Student: The target is an XRE-family helix-turn-helix DNA-binding transcriptional regulator from Allisonella histaminiformans: MNAKELIGEMVNERMAKGWTQYRLAKKSGISREAIAKIERGNRTPNLTTFIVLMGAMGIEIELKKESEKK

The starting nanobody, numbered sequentially, is: QVQLVETGGGLVQTGGSLRLSCKASGRGFDVYAAGWFRQAPGKERDFVAKINGNGRTTTYADSVKGRFTISRDNASNMVYLLMNNLKPEDTAVYYCAAGLPIKTRLTYESLYLYWGQGTQVTVSS

A model of the two together, with the target as the first chain:
């Protein structure tokens, strides 16, 4: 899964929850303008921004080693 | 941006208890993990405890496990560190920090984005 696909999953989750970009901005503390640019593909989020946006929607990214995945 | 202010430090005798408070301001604090670190004079800053954004998962340094309790109240944007059975080696400046909302056993400082100014805890013999 590449960065574009990960951003797509983020957008899909926002839309599945029925959240506006404004609601995600309020919850995450990331500006609505930044969220809009990210979703349109005009800006690639840094890792921190991506993780915080996902966390705002209740998704915690987990670091797992391959030996722990079965 | 998240801003953090610690209070509740002070002088306490060995065996005593103290509760540190951390007040957060800024949007989205409940998204972040919260942590406590401490730094004794002349030493590196060490991990003490962390709690995830929703308050359900906690992690403690071995040296404080069983004596210290981290908790949070997201309605008031507060994080707490209850310290029981204090020892002279617990003497340090204690820092509150807000970190990335990830599931990890890692306790590195680099996972934490925002830091308070610190509050002094001194445990006398």

Tutor: All structures and binding effects here are predictions from modelled interfaces, not measurements.

Student: The binder's Pro101, in CDR3, rests against the target's Ile51, Val52 and Gly55. Would P101L leave binding unaffected?

Tutor: No, predicted binding drops sharply, and the mutant cannot be placed reliably. Proline's compact ring probably both fits this helix surface and stiffens the loop.

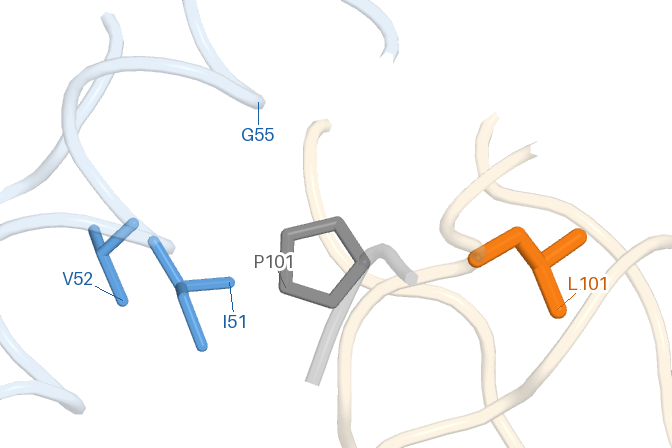
P101L near the target's Ile51, Val52 and Gly55, with the old side chain gray, the new one orange and target residues blue. The close-ups each come from a single predicted structure, whose polar contacts are dashed; the text follows the consensus of the predictions, so the two can differ.

Student: In CDR1, Arg27 sits near the target's Lys26, also positive. Does R27L weaken or strengthen binding?

Tutor: Neither; the prediction is steady, so the baseline stays. Leucine only brushes the target's Lys26, Ser28 and Gly29, and removing the like charge apparently matters little here.

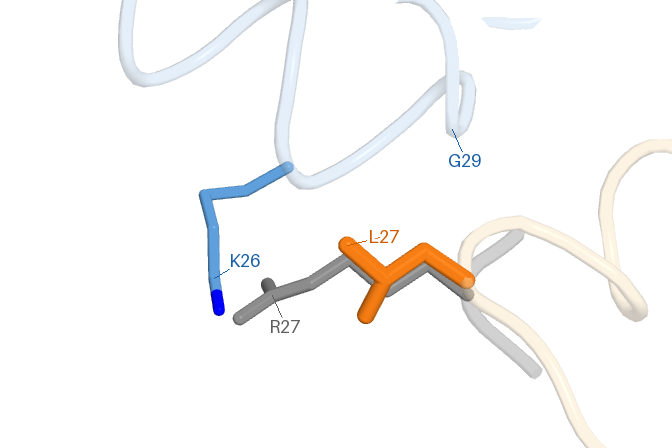
R27L beside the target's Lys26 and Gly29.

Student: Thr57, in CDR2, has no consistent target contact. Which way does T57R move binding?

Tutor: Upward: predicted binding improves, and this becomes the baseline. The long, positive arginine reaches the target's Glu60, and that salt bridge likely explains the gain. The binder's Ile102 also picks up the target's Leu63.

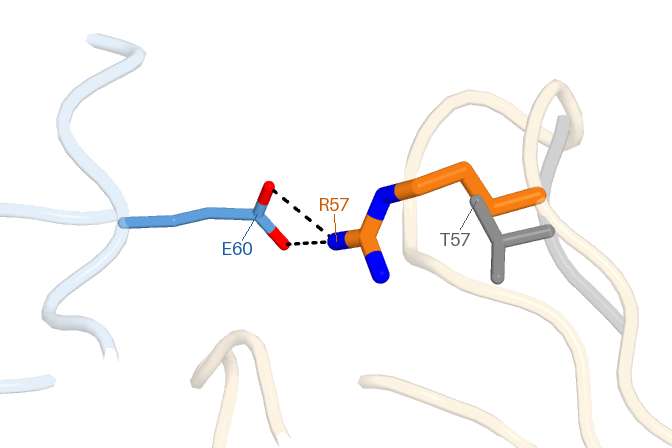
T57R with the target's Glu60.

Student: Asp30, in CDR1, forms a salt bridge with the target's Lys27. Is binding unaffected by D30W?

Tutor: Essentially yes, as modelled, so it is not kept. Tryptophan hydrogen-bonds to that lysine's backbone and lies against both it and Ala56. The binder's Lys103 gains the target's Glu60, while Val31 loses the target's Lys27 and Leu100 loses its Ile51. The gains and losses seem to cancel.

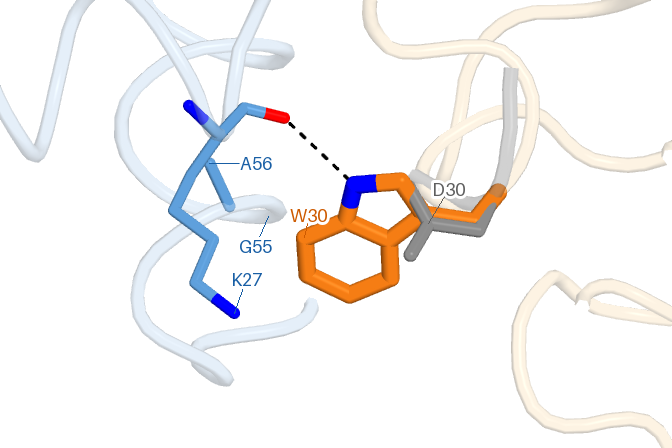
D30W near the target's Lys27, Gly55 and Ala56.

Student: Also in CDR1, Gly28 grazes the target's Lys26, Lys27 and Ser28, and Tyr32 leans on its Val52. Does G28S+Y32N weaken or strengthen binding?

Tutor: It greatly weakens predicted binding, leaving no dependable arrangement. Serine may restrict the loop, or asparagine may cover the valine poorly; this pair cannot tell us which.

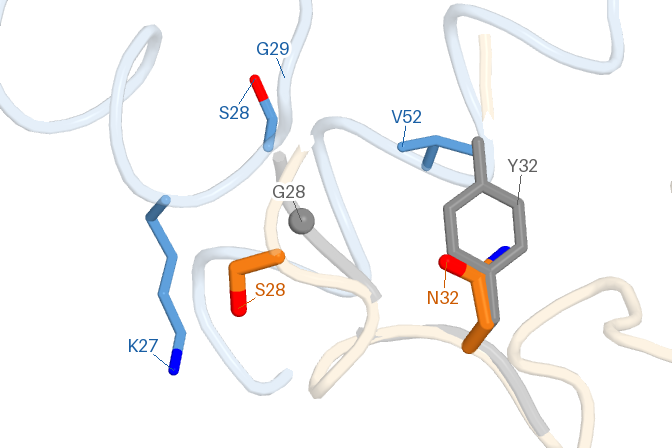
G28S+Y32N laid onto the baseline's pose, near the target's Lys27, Ser28, Gly29 and Val52.

Student: Leu113, in CDR3, lightly touches the target's Thr48. In which direction does L113H take binding?

Tutor: Downward: computed binding deteriorates, although histidine presses against Thr48 and hydrogen-bonds to it. The contacts don't explain the loss, but a polar ring may pay more for leaving water than the bond returns.

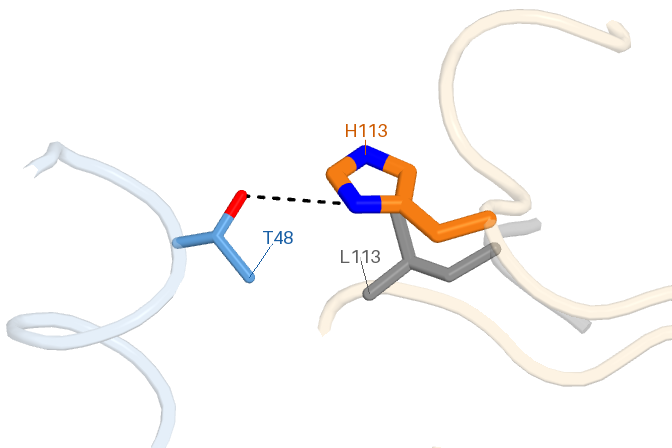
L113H with the target's Thr48.

Student: Leu100, in CDR3, contacts the target's Thr48 and Ile51, while Gly28 skims the surface. Would G28P+L100I leave binding unchanged?

Tutor: No, it is predicted to fall steeply, with the binder's position uncertain. Proline restricts the backbone and isoleucine branches closer to it than leucine does, so either could distort its loop.

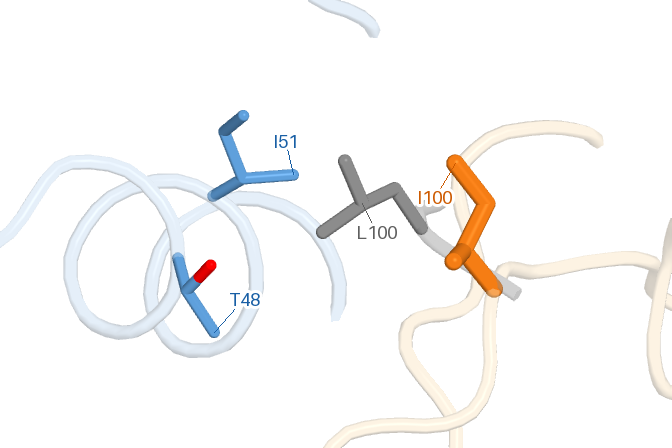
The L100I replacement near the target's Thr48 and Ile51.

Student: Tyr32 covers the target's Val52. Does Y32T alone weaken or strengthen binding?

Tutor: It weakens predicted binding severely, and no trustworthy complex emerges. Threonine is probably too short to replace the aromatic ring against that valine. Losing the ring could also account for the earlier asparagine mutant.

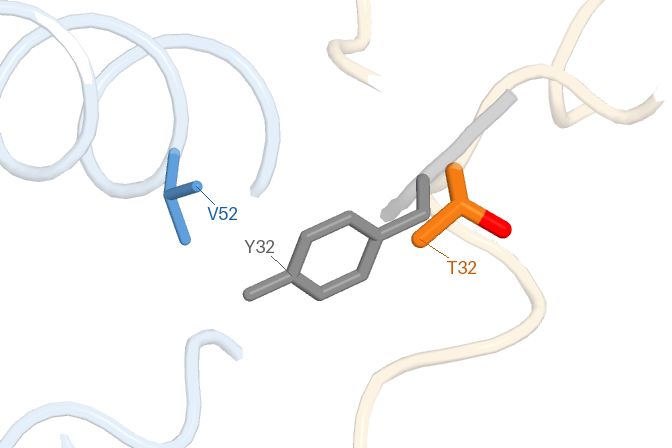
Y32T with the target's Val52.

Student: In the baseline, Arg27 brushes the target's Lys26, Ser28 and Gly29, and Leu100 meets its Thr48 and Ile51. Which way does R27Y+L100F go?

Tutor: Far downward in the prediction, with no reliable placement. Phenylalanine might crowd the target's helix, but neither replacement is tested alone.

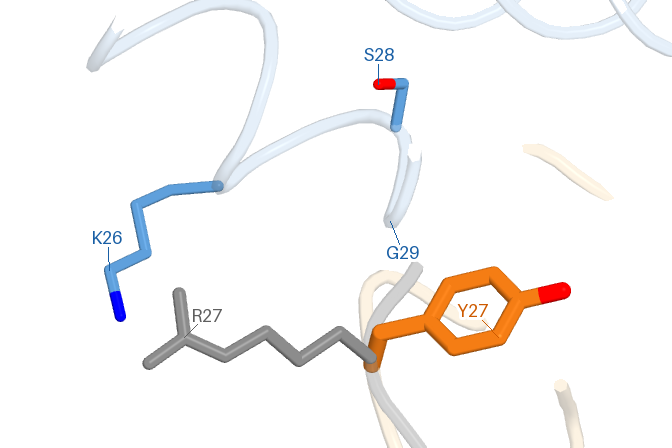
The R27Y replacement near the target's Lys26, Ser28 and Gly29.

Student: Val31, in CDR1, touches the target's Lys27, Gly55 and Ala56. Lys103, in CDR3, lies against its Glu62 and makes backbone-to-backbone hydrogen bonds with its Ile61 and Leu63. Is binding indifferent to V31L+K103Y?

Tutor: No, expected binding drops heavily, and the docking is unresolved. Leucine may overfill a close fit, or tyrosine may sacrifice a useful positive charge beside the glutamate.

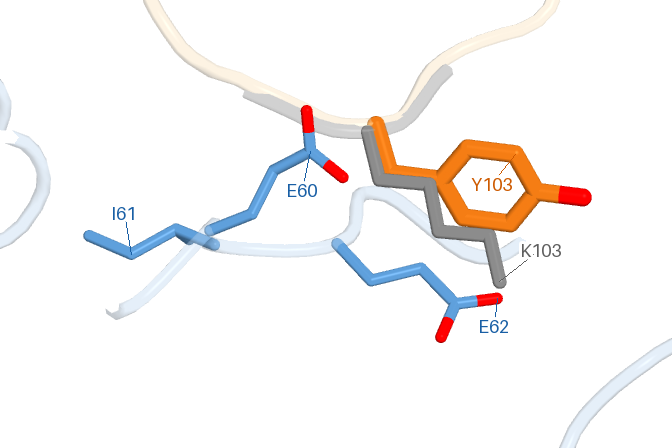
The K103Y replacement near the target's Glu60, Ile61 and Glu62.

Student: Arg27 still grazes the target, and Asp30 still pairs with the target's Lys27. Does R27L+D30W weaken or strengthen binding?

Tutor: It strengthens predicted binding and becomes the baseline, retaining Arg57. Leucine makes only glancing contact, while tryptophan again engages the target's Lys27 and Ala56, with the same shifts elsewhere as before. Each replacement was neutral alone, though leucine was tested before Arg57 arrived. The contacts don't explain the joint gain; perhaps removing both charges suits the loop better than removing one.

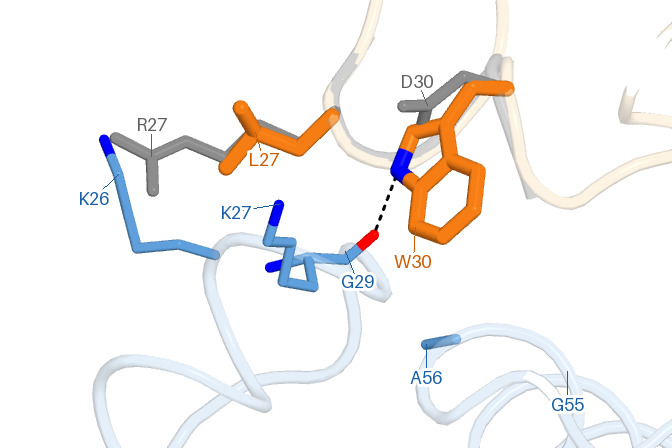
R27L+D30W near the target's Lys26, Lys27, Gly29, Gly55 and Ala56.

Student: Lys103 now lies against the target's Glu60 and Glu62, and keeps its backbone bonds. What direction does K103S give?

Tutor: Steeply downward, as computed. Serine keeps the same neighbors and backbone bonds, so the contacts alone don't explain it. The likely loss is a long, positive side chain between two acidic ones.

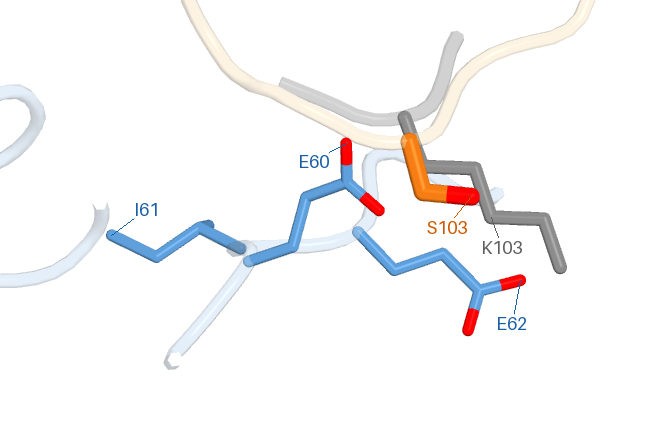
K103S beside the target's Glu60, Ile61 and Glu62.

Student: In CDR3, Arg105 has no lasting target contact, and Leu113 just reaches the target's Thr48. Would R105T+L113V leave binding unaffected?

Tutor: No, predicted binding rises, making this the baseline. Threonine hydrogen-bonds to the target's Glu68, and valine still grazes Thr48. The new bond may help, as may dropping a positive charge near the target's Lys65, but neither replacement can take sole credit.

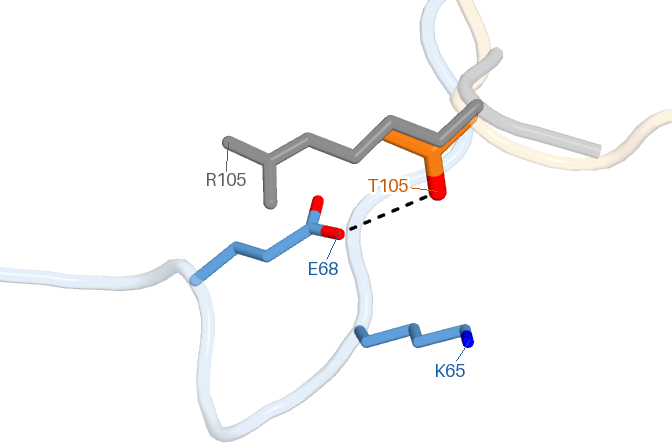
The R105T replacement near the target's Lys65 and Glu68.

Student: Gly28 skims the target's Lys27, Ser28 and Gly29, and Arg57 pairs with its Glu60. Does G28Y+R57Y weaken or strengthen binding?

Tutor: It weakens modelled binding drastically, and the complex is poorly defined. Tyrosine at 57 cannot form a salt bridge, and at 28 it adds bulk where there was no side chain. Either could be responsible.

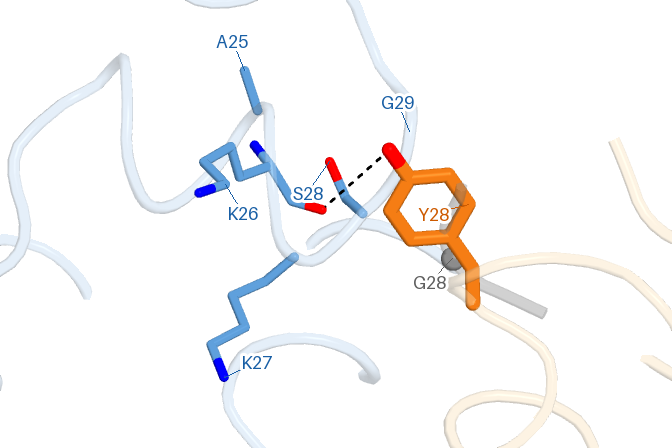
The G28Y replacement near the target's Ala25, Lys26, Lys27, Ser28 and Gly29.

Student: With Gly28 lying along that same stretch, which way does G28F alone move binding?

Tutor: Far downward in the prediction, again without a dependable placement. One replacement here is enough, suggesting that the loop needs glycine's small size or its backbone freedom.

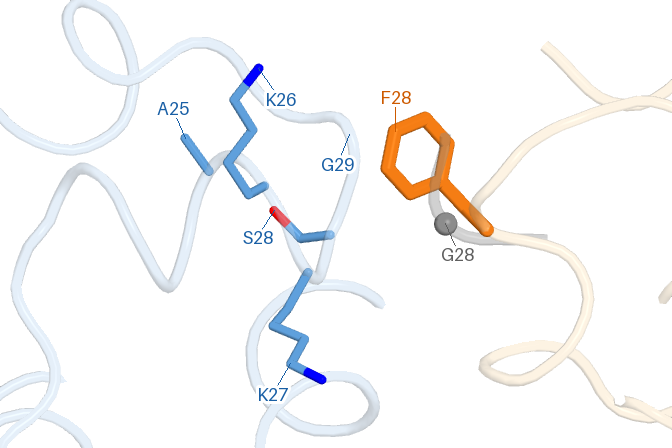
G28F near the target's Ala25, Lys26, Lys27, Ser28 and Gly29.

Student: Val31 now contacts the target's Val52, Gly55 and Ala56, and Lys103 remains against its two glutamates. Is binding unchanged by V31A+K103Y?

Tutor: No, predicted binding falls greatly, and the orientation is uncertain. Alanine could leave a gap, but since replacing Lys103 with serine was enough for a large loss, we cannot assign blame to position 31.

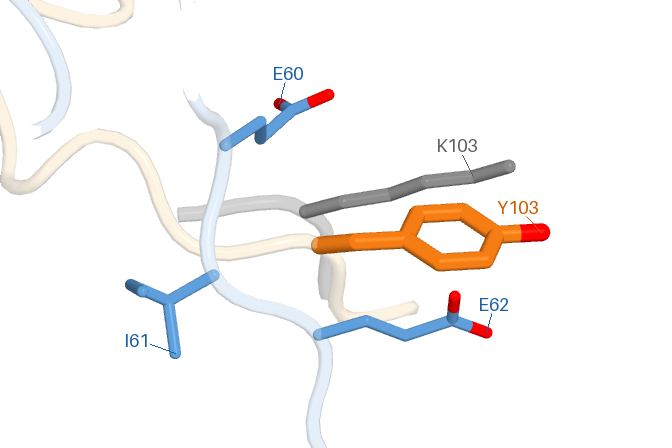
The K103Y replacement beside the target's Glu60, Ile61 and Glu62.

Student: Gly28 still has only light contact with the target's Lys27, Ser28 and Gly29. Does G28R weaken or strengthen binding?

Tutor: It weakens computed binding greatly. Arginine hydrogen-bonds to the target's Lys26 backbone and rests on its Ser28 and Gly29. However, the binder's Trp30 loses its hydrogen bond, and Lys103 loses the target's Glu60. As with phenylalanine, adding a side chain probably disturbs the loop's fit.

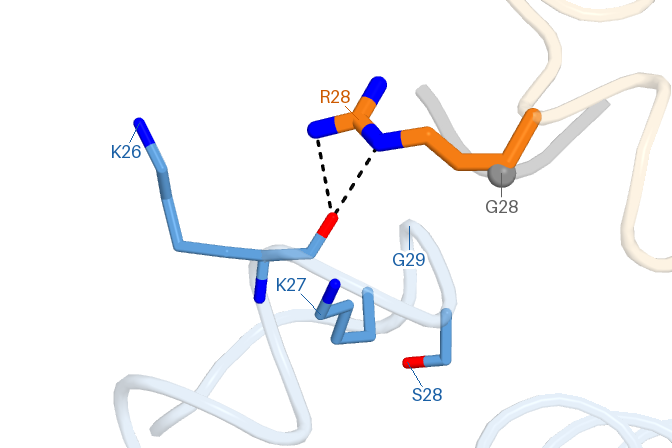
G28R near the target's Lys26, Lys27, Ser28 and Gly29.

Student: Leu27 brushes the target's Lys26, Ser28 and Gly29, while Lys103 contacts its Glu60 and Glu62 and bonds to its backbone. Which direction does L27F+K103I take?

Tutor: Sharply downward, as predicted. Both new residues keep the old contacts, and the binder's Val113 settles against the target's Thr48, so the contacts offer no explanation. Losing lysine's charge would fit the serine result, though phenylalanine may contribute.

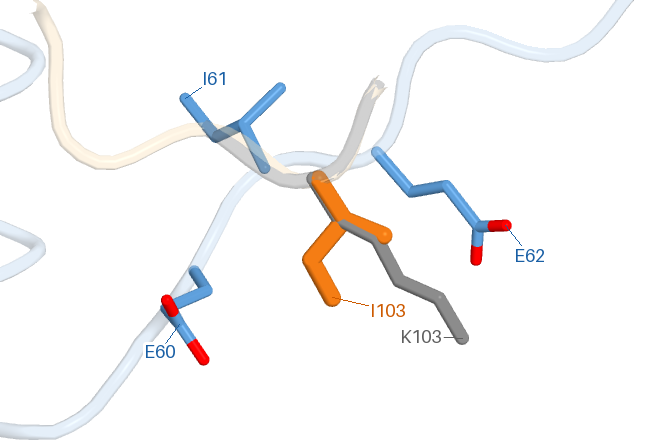
The K103I replacement beside the target's Glu60, Ile61 and Glu62.

Student: Which design comes out best overall?

Tutor: The one carrying R27L+D30W+T57R+R105T+L113V. It is predicted to bind far better than the start, with moderate confidence in its interface: QVQLVETGGGLVQTGGSLRLSCKASGLGFWVYAAGWFRQAPGKERDFVAKINGNGRRTTYADSVKGRFTISRDNASNMVYLLMNNLKPEDTAVYYCAAGLPIKTTLTYESLYVYWGQGTQVTVSS

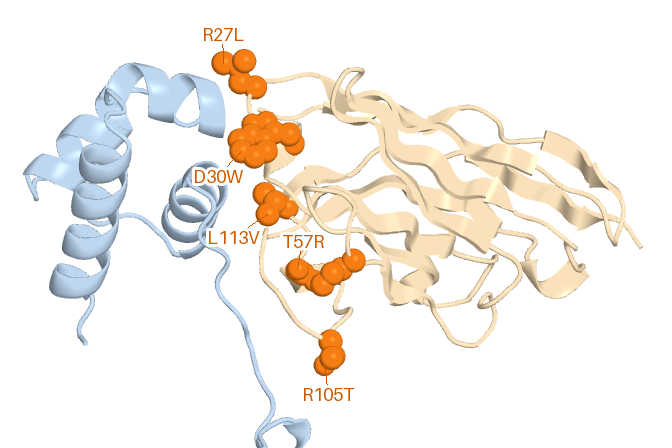
The whole final complex, with the target pale blue, the binder pale orange and side chains that differ from the start as orange spheres.

Student: What does this target want from a binder?

Tutor: The predictions favor close nonpolar packing against the target's helix from Thr48 to Ala56. The binder supplies this through a small hydrophobic Val31, aromatic Tyr32, rigid Pro101 and aliphatic Leu100 and Ile102, the last also reaching the target's Ile61 and Leu63. Of these, only Tyr32 and Pro101 were replaced singly.

Alongside, they favor backbone pairing with the target's Ile61 and Leu63, and long positive side chains, Arg57 and Lys103, facing its Glu60 and Glu62. At the edges, they favor Leu27 together with Trp30, whose ring lies on the target's Lys27, and Val113 together with Thr105, which hydrogen-bonds to the target's Glu68.

In the binder, they argue against giving Gly28 a side chain, shrinking Tyr32, swapping Pro101 for leucine, removing Lys103's charge or placing histidine at 113. An extra hydrogen bond alone does not ensure better predicted binding.